The target was an acylphosphatase from Pseudomonadota.

Target sequence: MEIRHLIITGRVQGVCYRASMTQEAQRLGVTGWVRNRHDGSVEAMIAGAPEAVAAQIAWSRSGPPAARVEQVAVEPGEGEYIGFTQLPTA

Starting minibinder sequence: SAEAEVERLLRSAEGLGIRRVKDFRRFLRRQLPGLSPRVRQIAQRLLADDDDQSVEHMLTFLRRAAAQ

Folding the sequences together gives this model.
């Protein structure tokens, strides 16, 4: 099992990024959460099998069609998660 | 199919002249009880994504999610 913390920058808010990430996470069996940040980035915590986490990260570099992802910063994550949840903006 | 259900939903919104994001979100919320379980989950994921989006981005999400 792997847990990763992502900071996603670019044109990533207002383009259904969180809804799309949630849809992809359900397909891959990835758990965790996603939220907007007030600085315009999207933040996520993702947990799952190594190959599922890798696939979620790969998806995150493109996002939904209207997104323009500039960077996905990946760091070690923490926590235990049931399901994949959209959280309030922080 | 989920795709056919989403297309019927979108035609209903078009028939009502819905053009604004907040009107589309209100329409979608009212439809939730009548949607199949799969399409309801897709709609709920979209509704949880609560920043200002364009209706076009919302339609694109619904169509792509239903096709998966």

All structures and binding outcomes here were computed, and would need to be confirmed by experiment.

## Step 1: Positions 57 and 65

Against the starting design, the paired edits histidine 57 to leucine and alanine 65 to histidine likely won on predicted binding. Both lay in the binder's fourth helix. Leu57 kept the contact with target Ala66 but gave up histidine's hydrogen bond to the target Gly14 backbone. His65 rested against target Gln23, as alanine had, and added a hydrogen bond to it, while binder Gln68 lost its own bond to that residue. Binder Arg45 also gained contacts with target Gln23 and Gln26, and binder Asp51 with target Gln13.

Neither edit was tested alone, so the gain belonged to the pair. Both were carried forward in the working design.

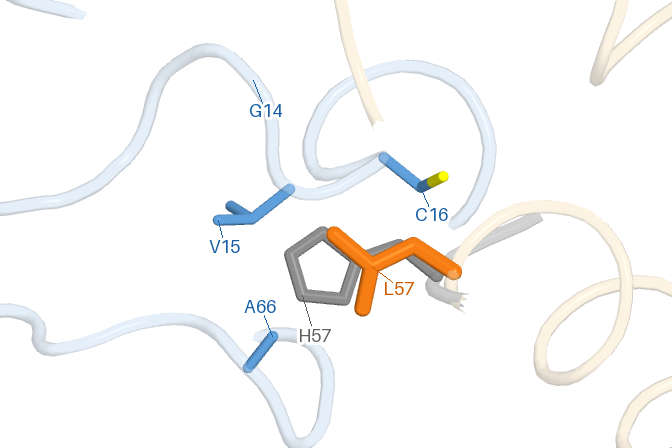
Histidine 57 to leucine, with the old side chain in gray, the new one in orange, and target Gly14, Val15, Cys16 and Ala66 in blue. The close-ups each come from a single predicted structure, whose polar contacts are dashed; the description keeps to bonds found in a majority of the models.

## Step 2: Position 50

Predicted binding by the aspartate 50 to tryptophan variant trailed that of the working design by a wide margin. Asp50, in the loop between the binder's third and fourth helices, had formed a salt bridge with target Arg18. The variant could not be placed reliably on the target, so its contacts were unknown. Loss of the negative charge, the bulk of the indole ring, or both may have been responsible. Asp50 was kept.

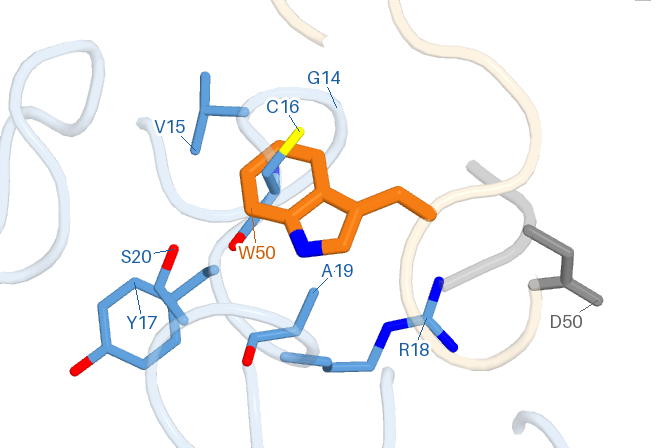
Aspartate 50 to tryptophan, overlaid on the earlier design's pose, with target residues Gly14 through Ser20.

## Step 3: Position 43

Changing alanine 43 to valine was predicted to make the binder hold the target far less well. Neither residue, in the third helix, made a lasting contact with the target. Binder Gln53 lost its packing against target Gly14, but that hardly explained so large a drop. Valine branches at its beta carbon and suits a helix less well than alanine, so the cost may have arisen within the binder's own fold. The edit was dropped.

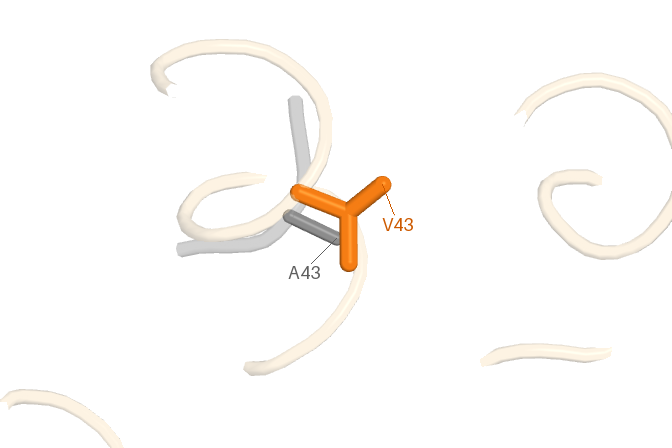
Alanine 43 to valine, with no target residue near enough to be drawn.

## Step 4: Position 51

With aspartate 51 to serine, computed binding worsened sharply. From the binder's loop, Asp51 had lain against target Gln13 and Gly14, hydrogen-bonded to the Gly14 backbone and to Asn36, and formed a salt bridge with Arg18. The serine variant gave no dependable bound arrangement. A short, neutral hydroxyl side chain probably could not replace a carboxylate that linked these parts of the target. Asp51 stayed.

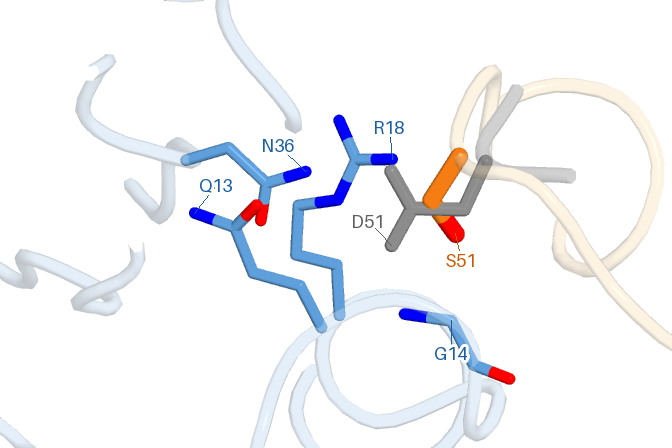
Aspartate 51 to serine, overlaid on the earlier design's pose, with target Gln13, Gly14, Arg18 and Asn36.

## Step 5: Position 46

Against the working design, leucine 46 to phenylalanine likely lost heavily on predicted binding. Leu46, in the binder's third helix, had only grazed target Cys16 and Ala19, and with phenylalanine the binder's position on the target became uncertain. Such light contacts did not account for the result, although a larger, rigid ring may have been hard to fit between the helix and its surroundings. Leucine was retained.

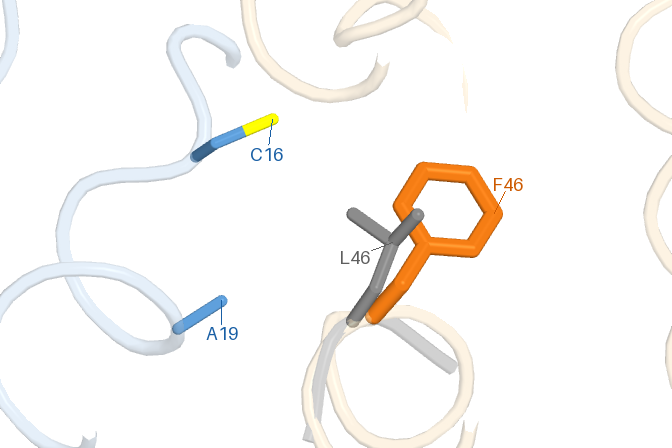
Leucine 46 to phenylalanine, superimposed on the earlier design's pose, with target Cys16 and Ala19.

## Step 6: Position 53

Modelled binding by the glutamine 53 to serine variant fell far behind that of the working design. Gln53, in the binder's loop, had packed against target Gly14 and Cys16, whereas serine scarcely reached them. Both side chains are polar and neutral, which suggested that glutamine's length or its amide mattered beside this target loop. The edit was not kept.

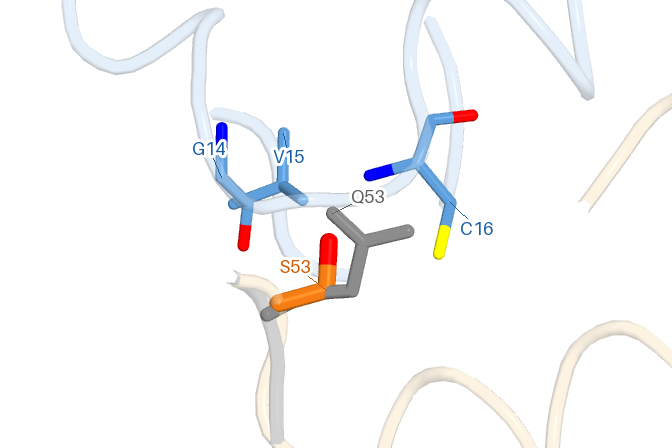
Glutamine 53 to serine, with target Gly14, Val15 and Cys16.

## Step 7: Position 61

The edit phenylalanine 61 to leucine made the design a much poorer binder in the predictions. From the fourth helix, Phe61 had covered target Cys16 and the helical residues Ala19, Ser20 and Gln23. No trustworthy placement emerged for the variant. Since leucine is also hydrophobic, this patch appeared to need the broad, flat face of an aromatic ring. Phe61 remained.

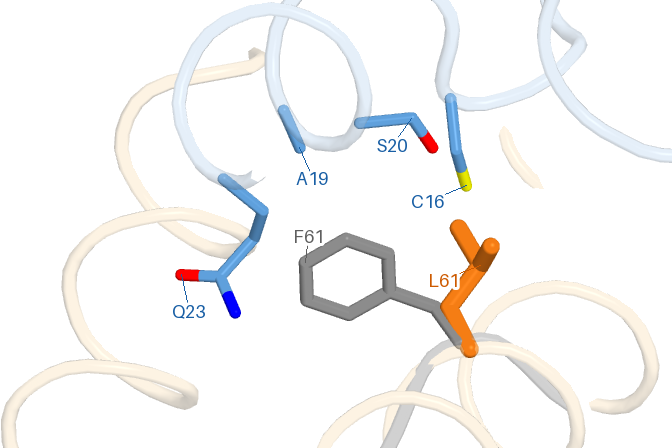
Phenylalanine 61 to leucine, overlaid on the earlier design's pose, with target Cys16, Ala19, Ser20 and Gln23.

## Step 8: Position 45

With arginine 45 to isoleucine, predicted binding improved. Arg45, in the binder's third helix, had lain along target Thr22, Gln23 and Gln26 and hydrogen-bonded to the glutamines. Ile45 instead packed against Ala19, Thr22 and Gln23, and its backbone kept the hydrogen bond to target Gln86. Binder Gln41 took over as a hydrogen-bond partner for target Gln26.

Arginine's side-chain bonds were thus dispensable. Removing a long, charged residue may have lowered the cost of ordering it and stripping away its water on binding. Ile45 entered the working design.

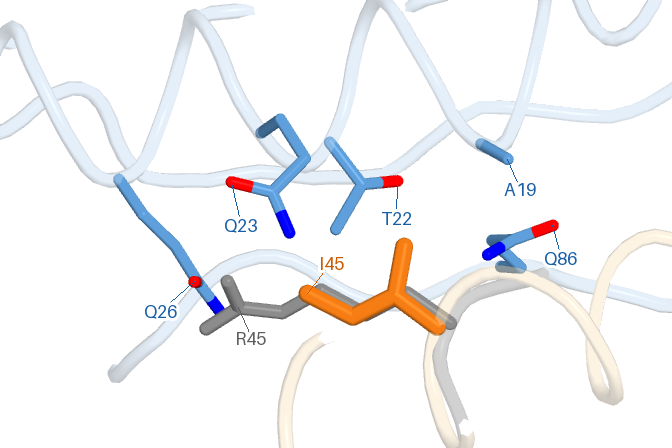
Arginine 45 to isoleucine, with target Ala19, Thr22, Gln23, Gln26 and Gln86.

## Step 9: Position 51

Against the working design, aspartate 51 to histidine likely lost by a large margin on computed binding. His51 sat against target Gln13 and Gly14, but lacked aspartate's salt bridge to Arg18 and its hydrogen bonds to Asn36 and the Gly14 backbone. Together with the serine variant, this suggested that the site depended on the carboxylate, and that packing alone was no substitute. Aspartate was retained.

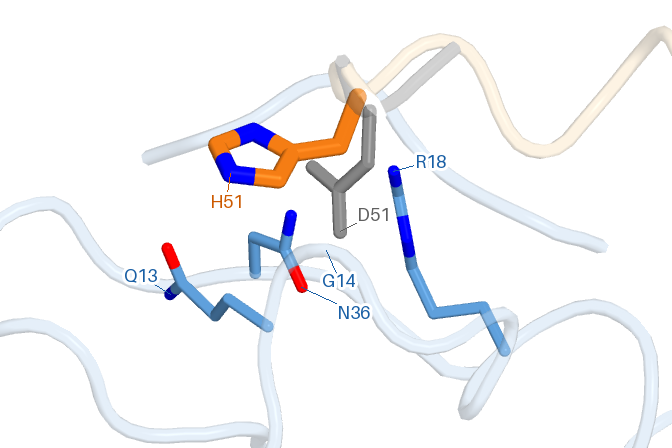
Aspartate 51 to histidine, with target Gln13, Gly14, Arg18 and Asn36.

## Step 10: Positions 49 and 53

Predicted binding by the variant combining aspartate 49 to glutamate with glutamine 53 to tryptophan lagged far behind that of the working design. Binder Asp49 had nestled against target Arg18 and Ala19, hydrogen-bonded to their backbone and formed a salt bridge with Arg18, while its own backbone bonded to target Gln86. Gln53, in the same binder loop, had rested on target Gly14 and Cys16.

The variant's bound position could not be established. Glutamate preserves the charge but may have carried it too far for the backbone bonds, and tryptophan may have crowded the target loop. The effects could not be separated, and both edits were discarded.

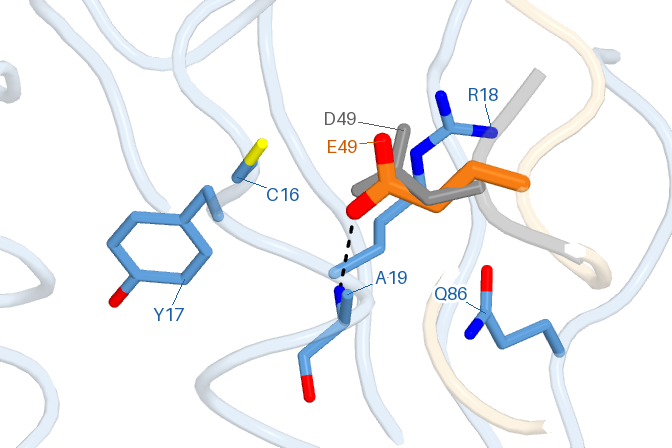
Aspartate 49 to glutamate, with target Cys16, Tyr17, Arg18, Ala19 and Gln86.

## Step 11: Position 45

Changing isoleucine 45 to alanine made little difference to how well the design was predicted to bind. Ala45 still touched target Thr22 and kept its backbone bond to target Gln86, but no longer packed against Ala19 or Gln23. Binder Gln41 gained a hydrogen bond to target Gln23, and binder Gln53 lost its packing on target Gly14.

The tie suggested that the gain in step 8 owed more to removing arginine than to isoleucine's packing. The working design kept Ile45.

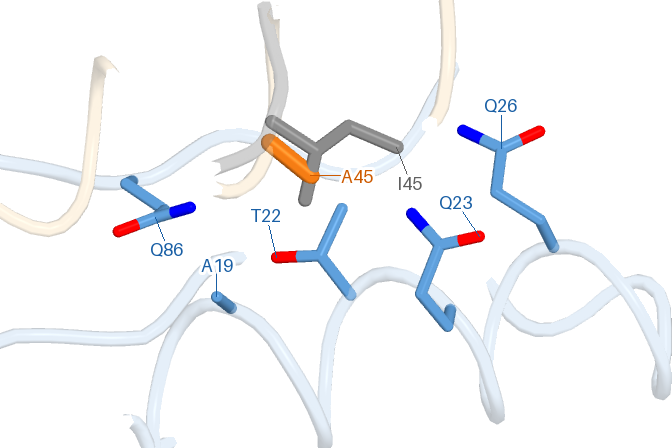
Isoleucine 45 to alanine, with target Ala19, Thr22, Gln23, Gln26 and Gln86.

## Step 12: Position 58

With methionine 58 to tryptophan, modelled binding worsened. Met58, in the binder's fourth helix, had just brushed target Cys16, and tryptophan made no persistent contact with the target. The contacts explained little, but a bulky ring in place of a flexible chain may have disturbed the binder's internal packing. Methionine stayed.

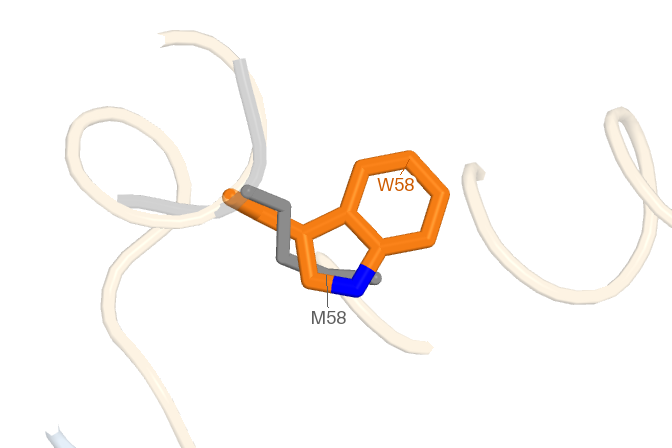
Methionine 58 to tryptophan, with no target residue close enough to appear.

## Step 13: Positions 48 and 49

Against the working design, alanine 48 to glutamine together with aspartate 49 to glutamine likely lost heavily on predicted binding. At the end of the third helix, Gln48 hydrogen-bonded to target Gln86, where alanine had simply packed. Binder Gln49 lay against target Cys16, Arg18 and Ala19 and kept the bond to the Ala19 backbone. However, the salt bridge and the bonds to the Arg18 backbone and Gln86 were gone, as was the packing of binder Gln53 on target Cys16.

Loss of the Asp49 carboxylate was a plausible cause, though the edit at position 48 could also have contributed. Neither was carried forward.

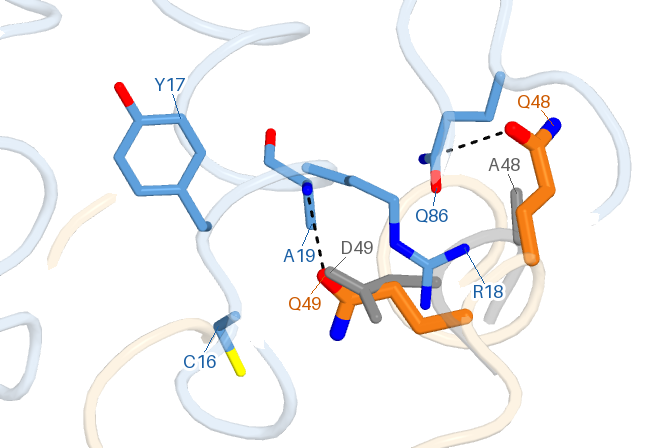
Aspartate 49 to glutamine and alanine 48 to glutamine, with target Cys16, Tyr17, Arg18, Ala19 and Gln86.

## Step 14: Position 48

Computed binding by the alanine 48 to isoleucine variant fell far short of that of the working design. Both residues packed against target Gln86, so the contacts offered no explanation. Isoleucine carries its bulk close to the backbone, which may have been awkward where the binder's third helix gave way to the aspartate-rich loop. Ala48 was kept.

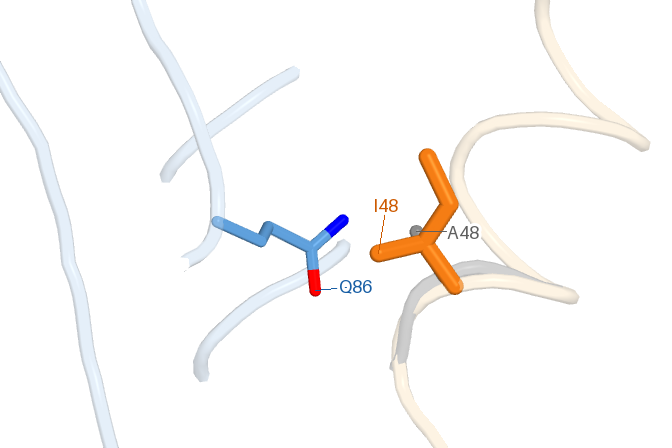
Alanine 48 to isoleucine, with target Gln86.

## Step 15: Position 52

The edit aspartate 52 to alanine was predicted to make the design bind the target better. Unlike the aspartates before it in the loop, Asp52 had no consistent partner on the target. Ala52 lightly touched target Gly14 and Cys16. Binder Gln53 gained a backbone-to-backbone hydrogen bond with Gly14, and the bond from binder His65 to target Gln23, which had lapsed, reappeared. Packing was lost between binder Asp51 and target Gly14, and between binder Gln53 and target Cys16.

Removing a charge that did not engage the target may have eased repulsion within the acidic loop and let its backbone settle against Gly14. Ala52 joined the working design.

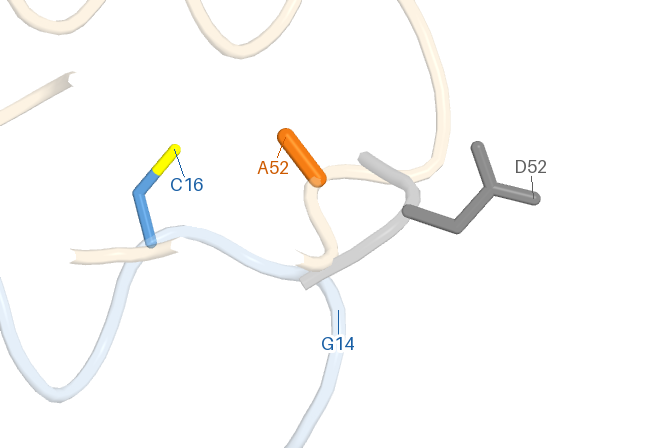
Aspartate 52 to alanine, with target Gly14 and Cys16.

## Step 16: Position 61

With phenylalanine 61 to tyrosine, predicted binding held about level. Tyr61 kept the packing against target Ala19 and Gln23, lost that against Ser20, and hydrogen-bonded to Gln23, while binder His65 lost its bond to the same residue. The ring apparently preserved what leucine could not, and the hydroxyl seemed only to trade one polar contact for another. The working design kept Phe61.

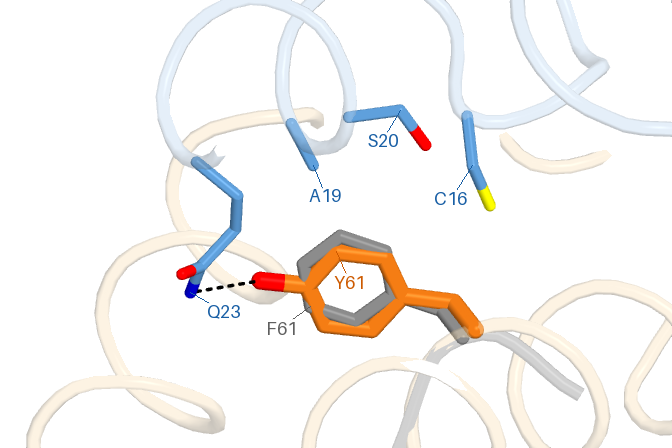
Phenylalanine 61 to tyrosine, with target Cys16, Ala19, Ser20 and Gln23.

## Step 17: Position 48

Against the working design, alanine 48 to tyrosine likely tied on predicted binding. Tyrosine, like alanine, lay against target Gln86. Tolerance of so large a residue suggested that isoleucine's drawback was its beta branching rather than its size, although the two were tested with different residues at position 52. Ala48 remained.

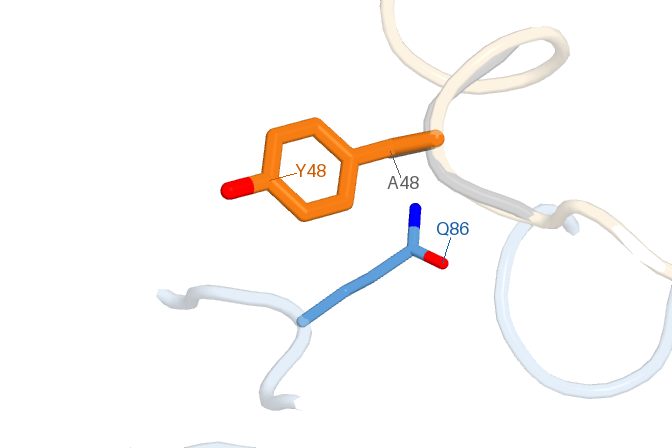
Alanine 48 to tyrosine, with target Gln86.

## Final design and target preferences

The best design overall carried arginine 45 to isoleucine, aspartate 52 to alanine, histidine 57 to leucine and alanine 65 to histidine. It was predicted to bind far better than the starting design, and its interface was modelled with confidence.

Final sequence: SAEAEVERLLRSAEGLGIRRVKDFRRFLRRQLPGLSPRVRQIAQILLADDDAQSVELMLTFLRRHAAQ

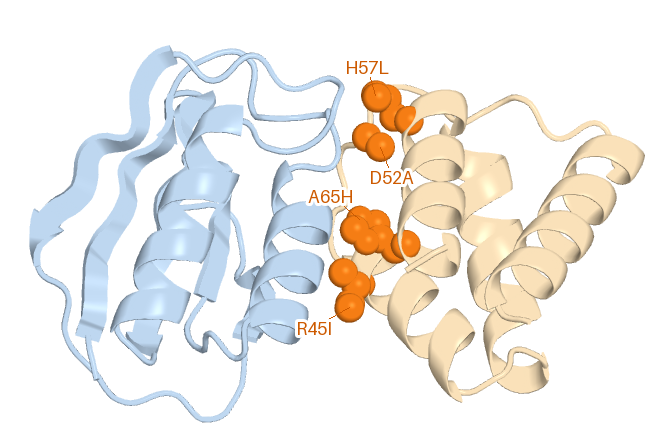
The whole final complex, with the target in pale blue, the binder in pale orange and the side chains that differ from the start as orange spheres.

The predictions favored an acidic binder loop around target Arg18, with salt bridges from Asp49, Asp50 and Asp51. Asp49 also engaged the backbone at the start of the target helix, and Asp51 linked target Gly14 and Asn36. Every variant that replaced any of these aspartates fared far worse, although Asp49 was never changed alone. Further along the loop, alanine was preferred to aspartate at position 52, and glutamine to serine at 53.

Against the target helix, the predictions favored an aromatic ring at binder position 61, either phenylalanine or tyrosine, and isoleucine or alanine over arginine at 45. Leu57 and His65 were favored as a pair, with His65 meeting target Gln23. Position 48 accepted alanine or tyrosine beside target Gln86, while binder Arg64 lay against target Pro65 and went untested. The predictions argued against valine at 43 and isoleucine at 48, both beta-branched, against leucine at 61, and against bulky aromatic replacements for Leu46 and Met58.